User: The target is a bacterial YgiT-type zinc finger domain-containing protein.

Target sequence: MSDPCPFCGHQQMDSKQVEYIHRSGEQLMVVTEVPCLECEFCGERYFEAKVLKRIEADFEAIQSGARKPVKTIQAPVEAYSSL

Starting minibinder: SKFHFPEEIYYIIGRVLAEITGEDKFPVGENAAEVYAEKAKDPEVREKTLALLKAEGKTEAYEAFKAIADDVLAQ

Backbone model:
Amino acid sequence: MSDPCPFCGHQQMDSKQVEYIHRSGEQLMVVTEVPCLECEFCGERYFEAKVLKRIEADFEAIQSGARKPVKTIQAPVEAYSSL
Amino acid sequence: SKFHFPEEIYYIIGRVLAEITGEDKFPVGENAAEVYAEKAKDPEVREKTLALLKAEGKTEAYEAFKAIADDVLAQ
């Protein structure tokens, strides 16, 4: 069993793989299947430092051209006031 | 909390704090600022965290953590 949730004290946290969007300035990277623990009561998510560090390093490598992403997508950007 | 930084800023601060303190996980939700404020009360943790954020070039995360730490020290 995992440790209790540090925020709400619930005894059970689920091991999950989630989608994570890394943002830096105007740049975005979508990372899928990121392992985390999620409190089943309050929904708070907890990530290991080494997982986050790998995501940070991957983002920098892609931005510098040292690594090619698995795929790319295009995402429209809208201002609410223009809707 | 009075601090509403972008989510990725909290991720970076939490990762650095985990490396400094030896903790293996940090919260990244809406309570993260309160946890980080508590960690910033320890001067060794605070100073090492600021130094590492700066050394890694994490300018926005550095300024965010500094703001949290300065608020703690001003109370």

Reply: Every structure and binding outcome here is computed, not measured.

User: How does swapping the binder's glutamate 19 to valine stack up against the starting design?

Reply: It is predicted to fall behind. Glu19, in the first helix, forms a salt bridge with the target's Lys53. Valine has no charge to offer, which may explain why the mutant has no reliable modelled position on the target. The start remains the working design.

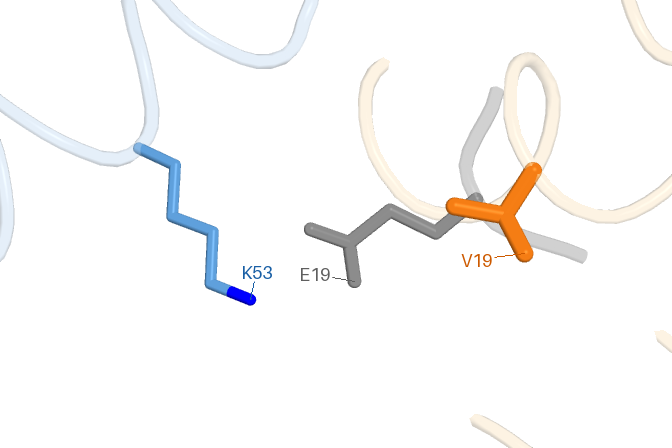
Glutamate 19 to valine beside target Lys53, with the old side chain gray, the new one orange and target residues blue. Dashes in these pictures mark polar contacts in a single prediction; the discussion ignores those that don't recur across predictions.

User: What would you expect glutamate 19 to aspartate to do to binding?

Reply: Probably weaken it. Aspartate keeps the negative charge, yet the predicted placement is uncertain. Being one carbon shorter, it may reach the target's Lys53 less easily.

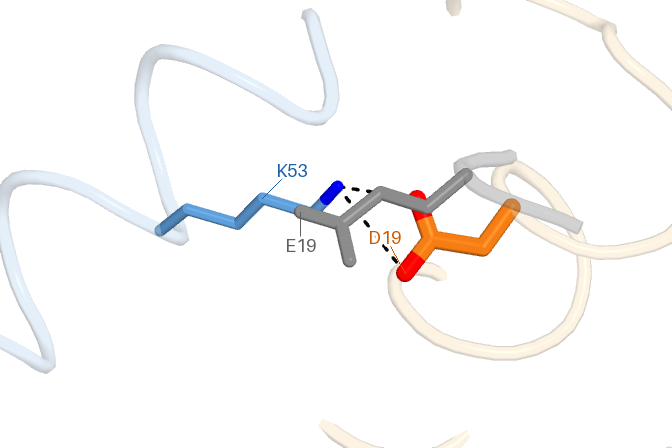
Glutamate 19 to aspartate, with target Lys53.

User: Is glutamate 19 to tyrosine better, worse or the same?

Reply: Worse, by prediction, with no dependable binding arrangement. Tyrosine has length but cannot form the salt bridge to the target's Lys53. The position seems to need both charge and reach, so Glu19 stays.

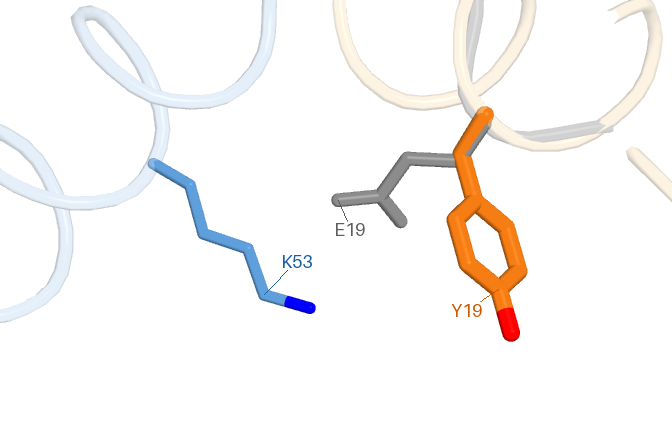
Glutamate 19 to tyrosine near target Lys53, laid onto the earlier design's pose.

User: Would arginine 15 to asparagine bind better or worse than the working design?

Reply: Worse, as modelled. From the first helix, Arg15 lies against the target's Ala49, Leu52 and Lys53 and forms a salt bridge with its Glu56. Asparagine removes a like charge near Lys53, but is probably too short to keep those contacts, and the mutant finds no clear placement.

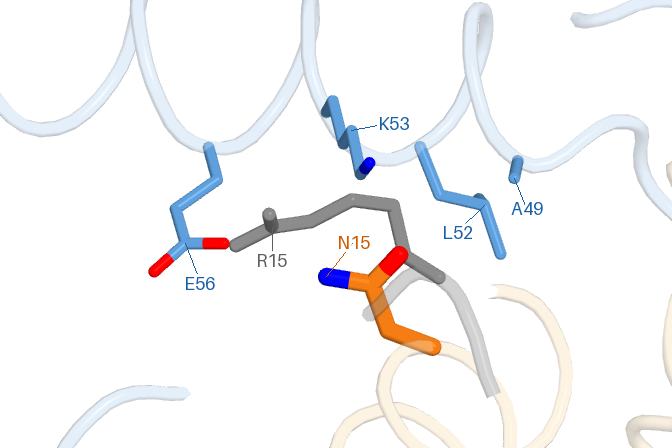
Arginine 15 to asparagine, with target Ala49, Leu52, Lys53 and Glu56.

User: Does lysine 25 to arginine, with phenylalanine 26 to leucine, impair binding?

Reply: No, predicted binding is about the same. Both sit in the binder's strand. Arginine rests against the target's Leu37 and Tyr46 as lysine does, while leucine, like phenylalanine, only grazes its Arg45, Tyr46 and Phe47. Neither swap is kept.

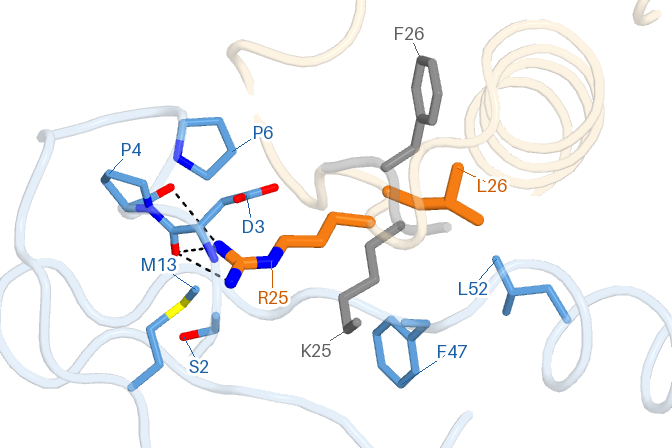
Lysine 25 to arginine and phenylalanine 26 to leucine, with target residues including Asp3, Pro6, Met13, Phe47 and Leu52.

User: How does alanine 18 to proline compare?

Reply: It comes out behind in the predictions. Ala18 only brushes the target's Ala49, but it lies within the first helix, where proline would break backbone hydrogen bonding. A distorted helix could explain why the mutant has no settled placement.

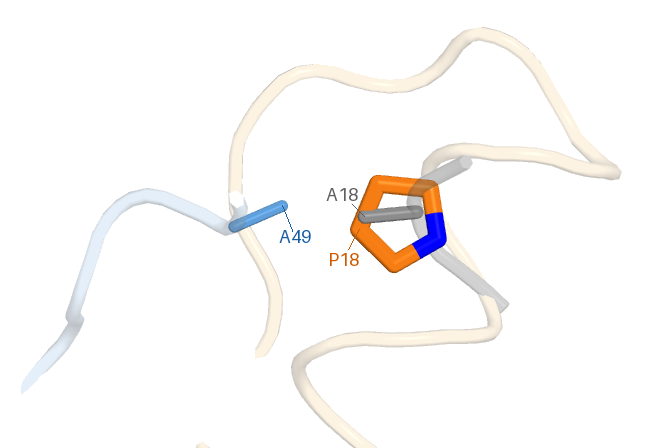
Alanine 18 to proline near target Ala49, laid onto the earlier design's pose.

User: What should isoleucine 12 to threonine plus lysine 58 to asparagine do to binding?

Reply: They are expected to weaken it, and the modelled arrangement is unreliable. Ile12, in the first helix, scarcely meets the target's Glu56, while Lys58, in a loop, forms salt bridges with the target's Glu56 and Glu60. The pair gives up hydrophobic surface and a positive charge, and neither swap can be blamed alone.

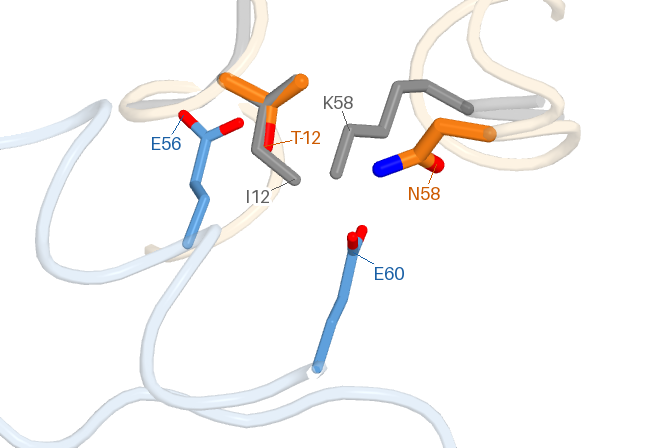
Isoleucine 12 to threonine and lysine 58 to asparagine near target Glu56 and Glu60, laid onto the earlier design's pose.

User: Is lysine 25 to arginine alone better, worse or the same?

Reply: About the same in predicted binding, so Lys25 stays. Both side chains are long and positive, though this mutant's placement is too uncertain to tell whether arginine still meets the target's Leu37 and Tyr46.

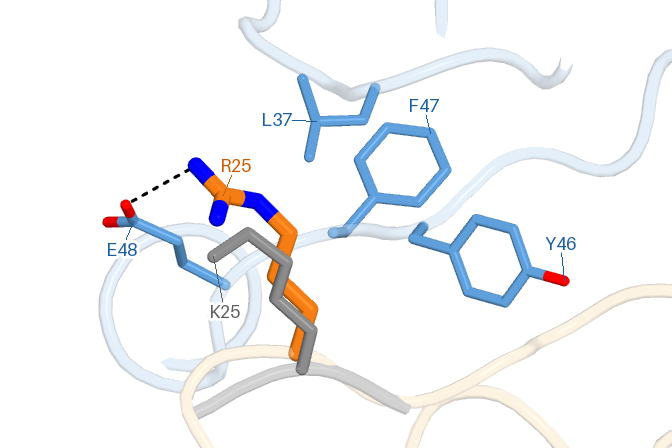
Lysine 25 to arginine, with target Leu37, Tyr46, Phe47 and Glu48.

User: Would glutamate 8 to histidine bind better or worse?

Reply: Far better, by prediction, and this becomes the working design. Glu8, in the first helix, leans on the target's Arg23. Histidine keeps that contact, hydrogen bonds to the Arg23 backbone and meets the target's Tyr20, which may suit its ring.

Elsewhere, binder Ile12 gains contact with target His22, and binder Asp24 and Phe26 form backbone hydrogen bonds with target Ala49 and Phe47 respectively, suggesting better strand pairing. Binder Lys58 loses its bridge to target Glu60.

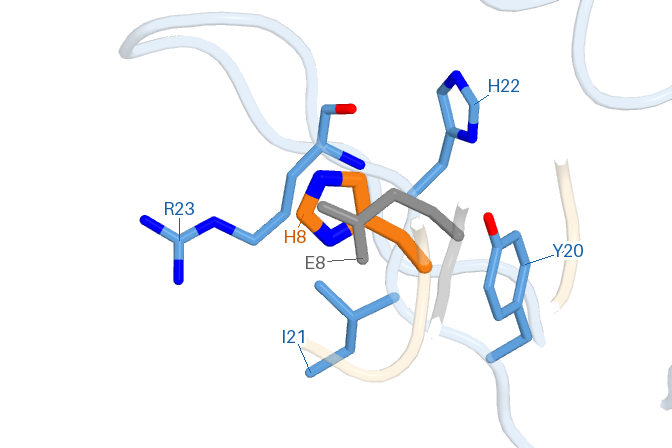
Glutamate 8 to histidine, with target Tyr20, Ile21, His22 and Arg23.

User: Does histidine 8 to asparagine, with isoleucine 20 to valine, impair binding?

Reply: Yes, predicted binding suffers. Asn8 keeps histidine's contacts with the target's Tyr20 and Arg23, including the hydrogen bond, and binder position 20, in the first helix, makes no lasting target contact either way. The contacts do not explain the drop.

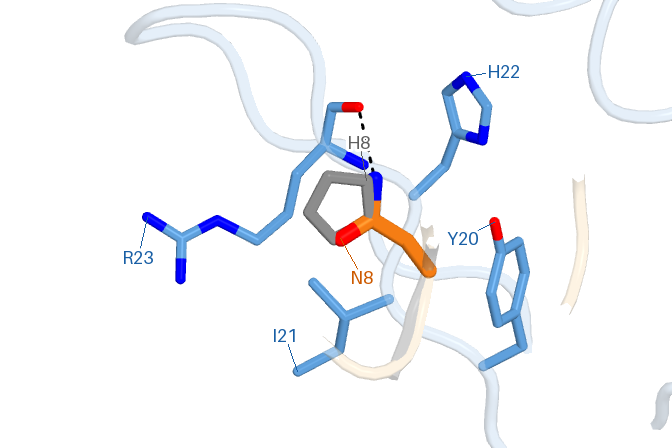
Histidine 8 to asparagine, with target Tyr20, Ile21, His22 and Arg23.

User: How does glutamate 19 to aspartate plus phenylalanine 26 to valine stack up?

Reply: Behind the working design, as computed. Asp19 still bridges to the target's Lys53. Val26 keeps the backbone bond to the target's Phe47 but no longer nestles against Phe47 or Glu48. Binder Arg15 shifts from target Ala49 toward Glu56, and binder Pro27 leaves target Glu44. Aspartate's earlier result makes it a suspect, but this pair cannot settle that.

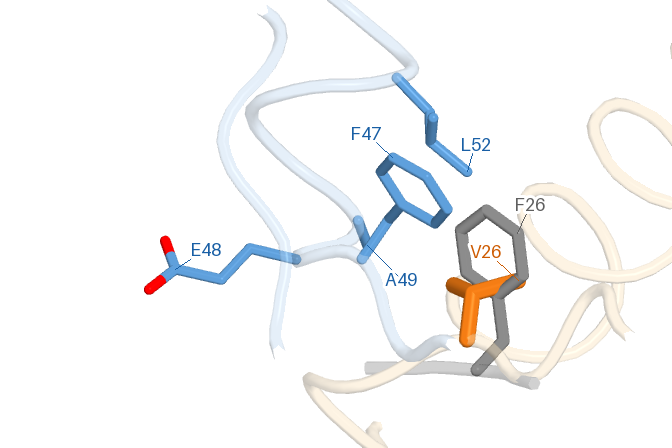
Phenylalanine 26 to valine, with target Phe47, Glu48, Ala49 and Leu52.

User: What would you expect from tyrosine 11 to alanine plus phenylalanine 26 to valine?

Reply: Stronger predicted binding, and both swaps join the working design. In the first helix, Ala11 retains tyrosine's contacts with the target's Tyr20 and Leu52 but gives up Phe47. Val26 keeps its backbone bond and touches target Phe47 and Leu52, letting go of Glu48 and Ala49.

Binder Asp24 now meets target Glu48, despite their like charges, and bonds differently to the Ala49 backbone, while binder His8 leaves target Tyr20. Smaller side chains may let the binder settle closer, though neither swap earns the credit alone.

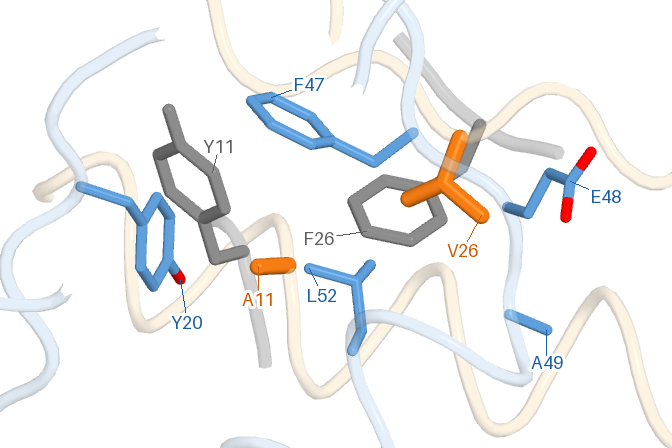
Tyrosine 11 to alanine and phenylalanine 26 to valine, with target Tyr20, Phe47, Glu48, Ala49 and Leu52.

User: Is histidine 8 to asparagine alone better, worse or the same?

Reply: Worse, as modelled. Asn8 touches the target's His22 instead of lying against Arg23 and bonding to its backbone. Binder Ala11, Ile12 and Pro27 also lose touch with target Tyr20, His22 and Glu44 respectively. Histidine's ring may help seat the helix.

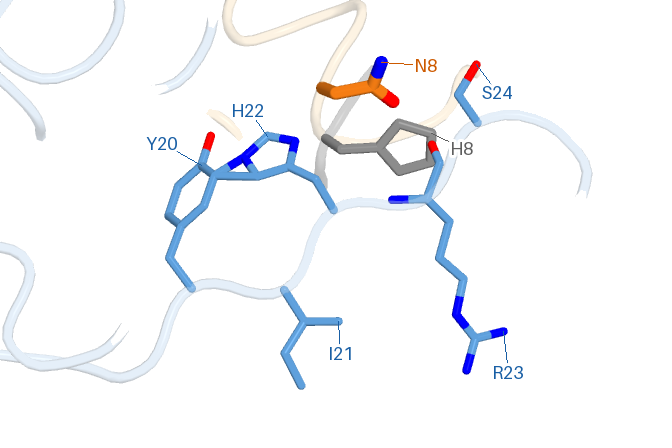
Histidine 8 to asparagine, with target Tyr20 through Ser24.

User: Would valine 28 to methionine bind better or worse?

Reply: Worse, by prediction. Val28, in the loop after the strand, rests on the target's Phe47. Methionine also reaches target Tyr20 and Leu52 and adds a backbone bond with Arg45. However, binder Pro27 and Gly29 lose their hold on target Glu44, and His8 replaces Ile12 against target His22. The longer side chain may gain its contacts by displacing its neighbours.

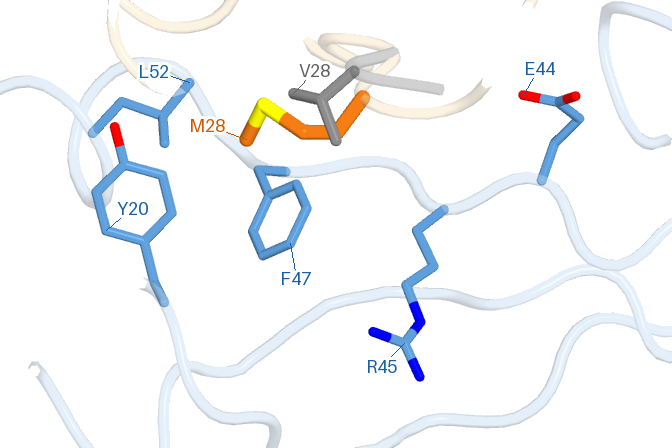
Valine 28 to methionine, with target Tyr20, Glu44, Arg45, Phe47 and Leu52.

User: Does valine 26 to tyrosine impair binding?

Reply: Yes, predicted binding falls sharply. Val26 bonds to the target's Phe47 backbone and fits against Phe47 and Leu52, whereas tyrosine only skims Arg45, Tyr46 and Phe47. Binder Asp24 also loses target Glu48 and Ala49. Phenylalanine fits here in earlier designs, so the trouble may be the added hydroxyl, or a ring in this altered interface.

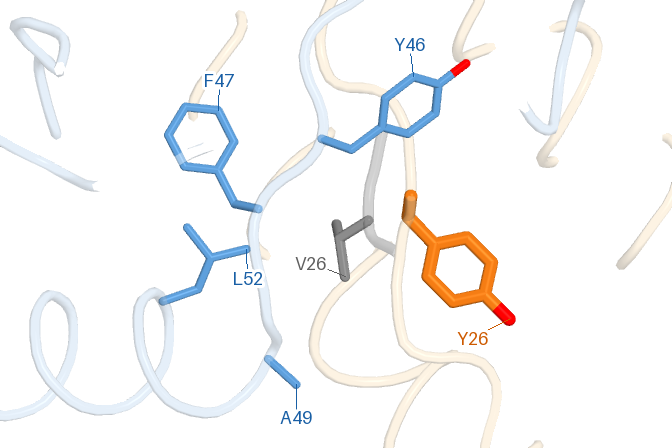
Valine 26 to tyrosine, with target Tyr46, Phe47, Ala49 and Leu52.

User: How does alanine 18 to serine plus lysine 58 to asparagine compare with the working design?

Reply: It is predicted to come out ahead, and both swaps are kept. Ser18, like alanine, just brushes the target's Ala49. Asn58 has no lasting contact, giving up the bridges to target Glu56 and Glu60 that lysine makes in the working design.

Elsewhere, binder Glu7 gains a salt bridge with target Arg45, and binder Asp24 regains backbone pairing with target Ala49. Binder Arg15 shifts from target Ala49 toward Glu56, away from Lys53's charge, while His8 loses its hydrogen bond to target Arg23. These rearrangements may explain the gain, but cannot be traced to either swap.

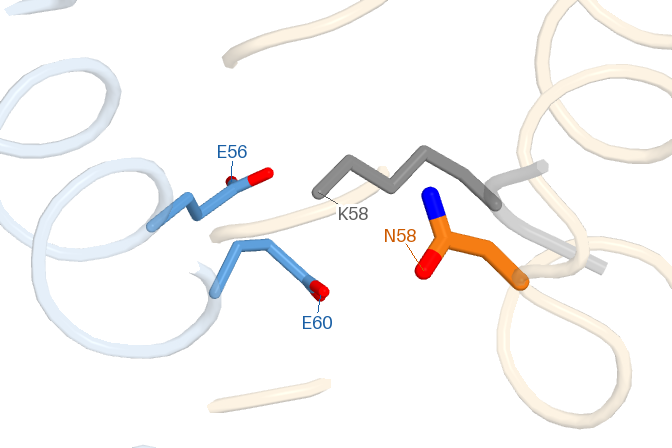
Lysine 58 to asparagine, with target Glu56 and Glu60.

User: Which design is best overall?

Reply: This working design, which is predicted to bind far better than the start, with a confidently modelled interface. It carries glutamate 8 to histidine, tyrosine 11 to alanine, alanine 18 to serine, phenylalanine 26 to valine and lysine 58 to asparagine.

Final sequence: SKFHFPEHIYAIIGRVLSEITGEDKVPVGENAAEVYAEKAKDPEVREKTLALLKAEGNTEAYEAFKAIADDVLAQ

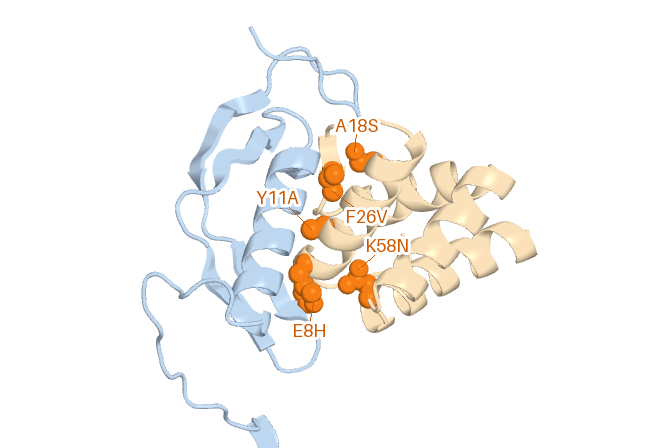
The final complex, with the target pale blue, the binder pale orange and side chains that differ from the start as orange spheres.

User: What does this target want from a binder?

Reply: Along the first helix, the predictions favor histidine at 8 against target Arg23, and long charged side chains at 15 and 19: arginine for target Glu56 and glutamate for target Lys53. Binder Glu7 adds a bridge to target Arg45, and Ile12 covers target His22.

They also favor compact hydrophobic residues, Ala11 together with Val26 and Val28, around the target's Tyr20, Phe47 and Leu52. The binder's backbone at 24, 26 and 28 pairs with target Ala49, Phe47 and Arg45, and the following loop hydrogen bonds to target Glu44. Position 25 accepts lysine or arginine beside target Leu37 and Tyr46, while the second helix covers target Phe7. The charge at binder position 58 appears dispensable, at least alongside Ser18.

In the binder, the predictions argue against asparagine at 8 or 15, proline at 18, a shorter or uncharged residue at 19, methionine at 28 and, especially, tyrosine at 26.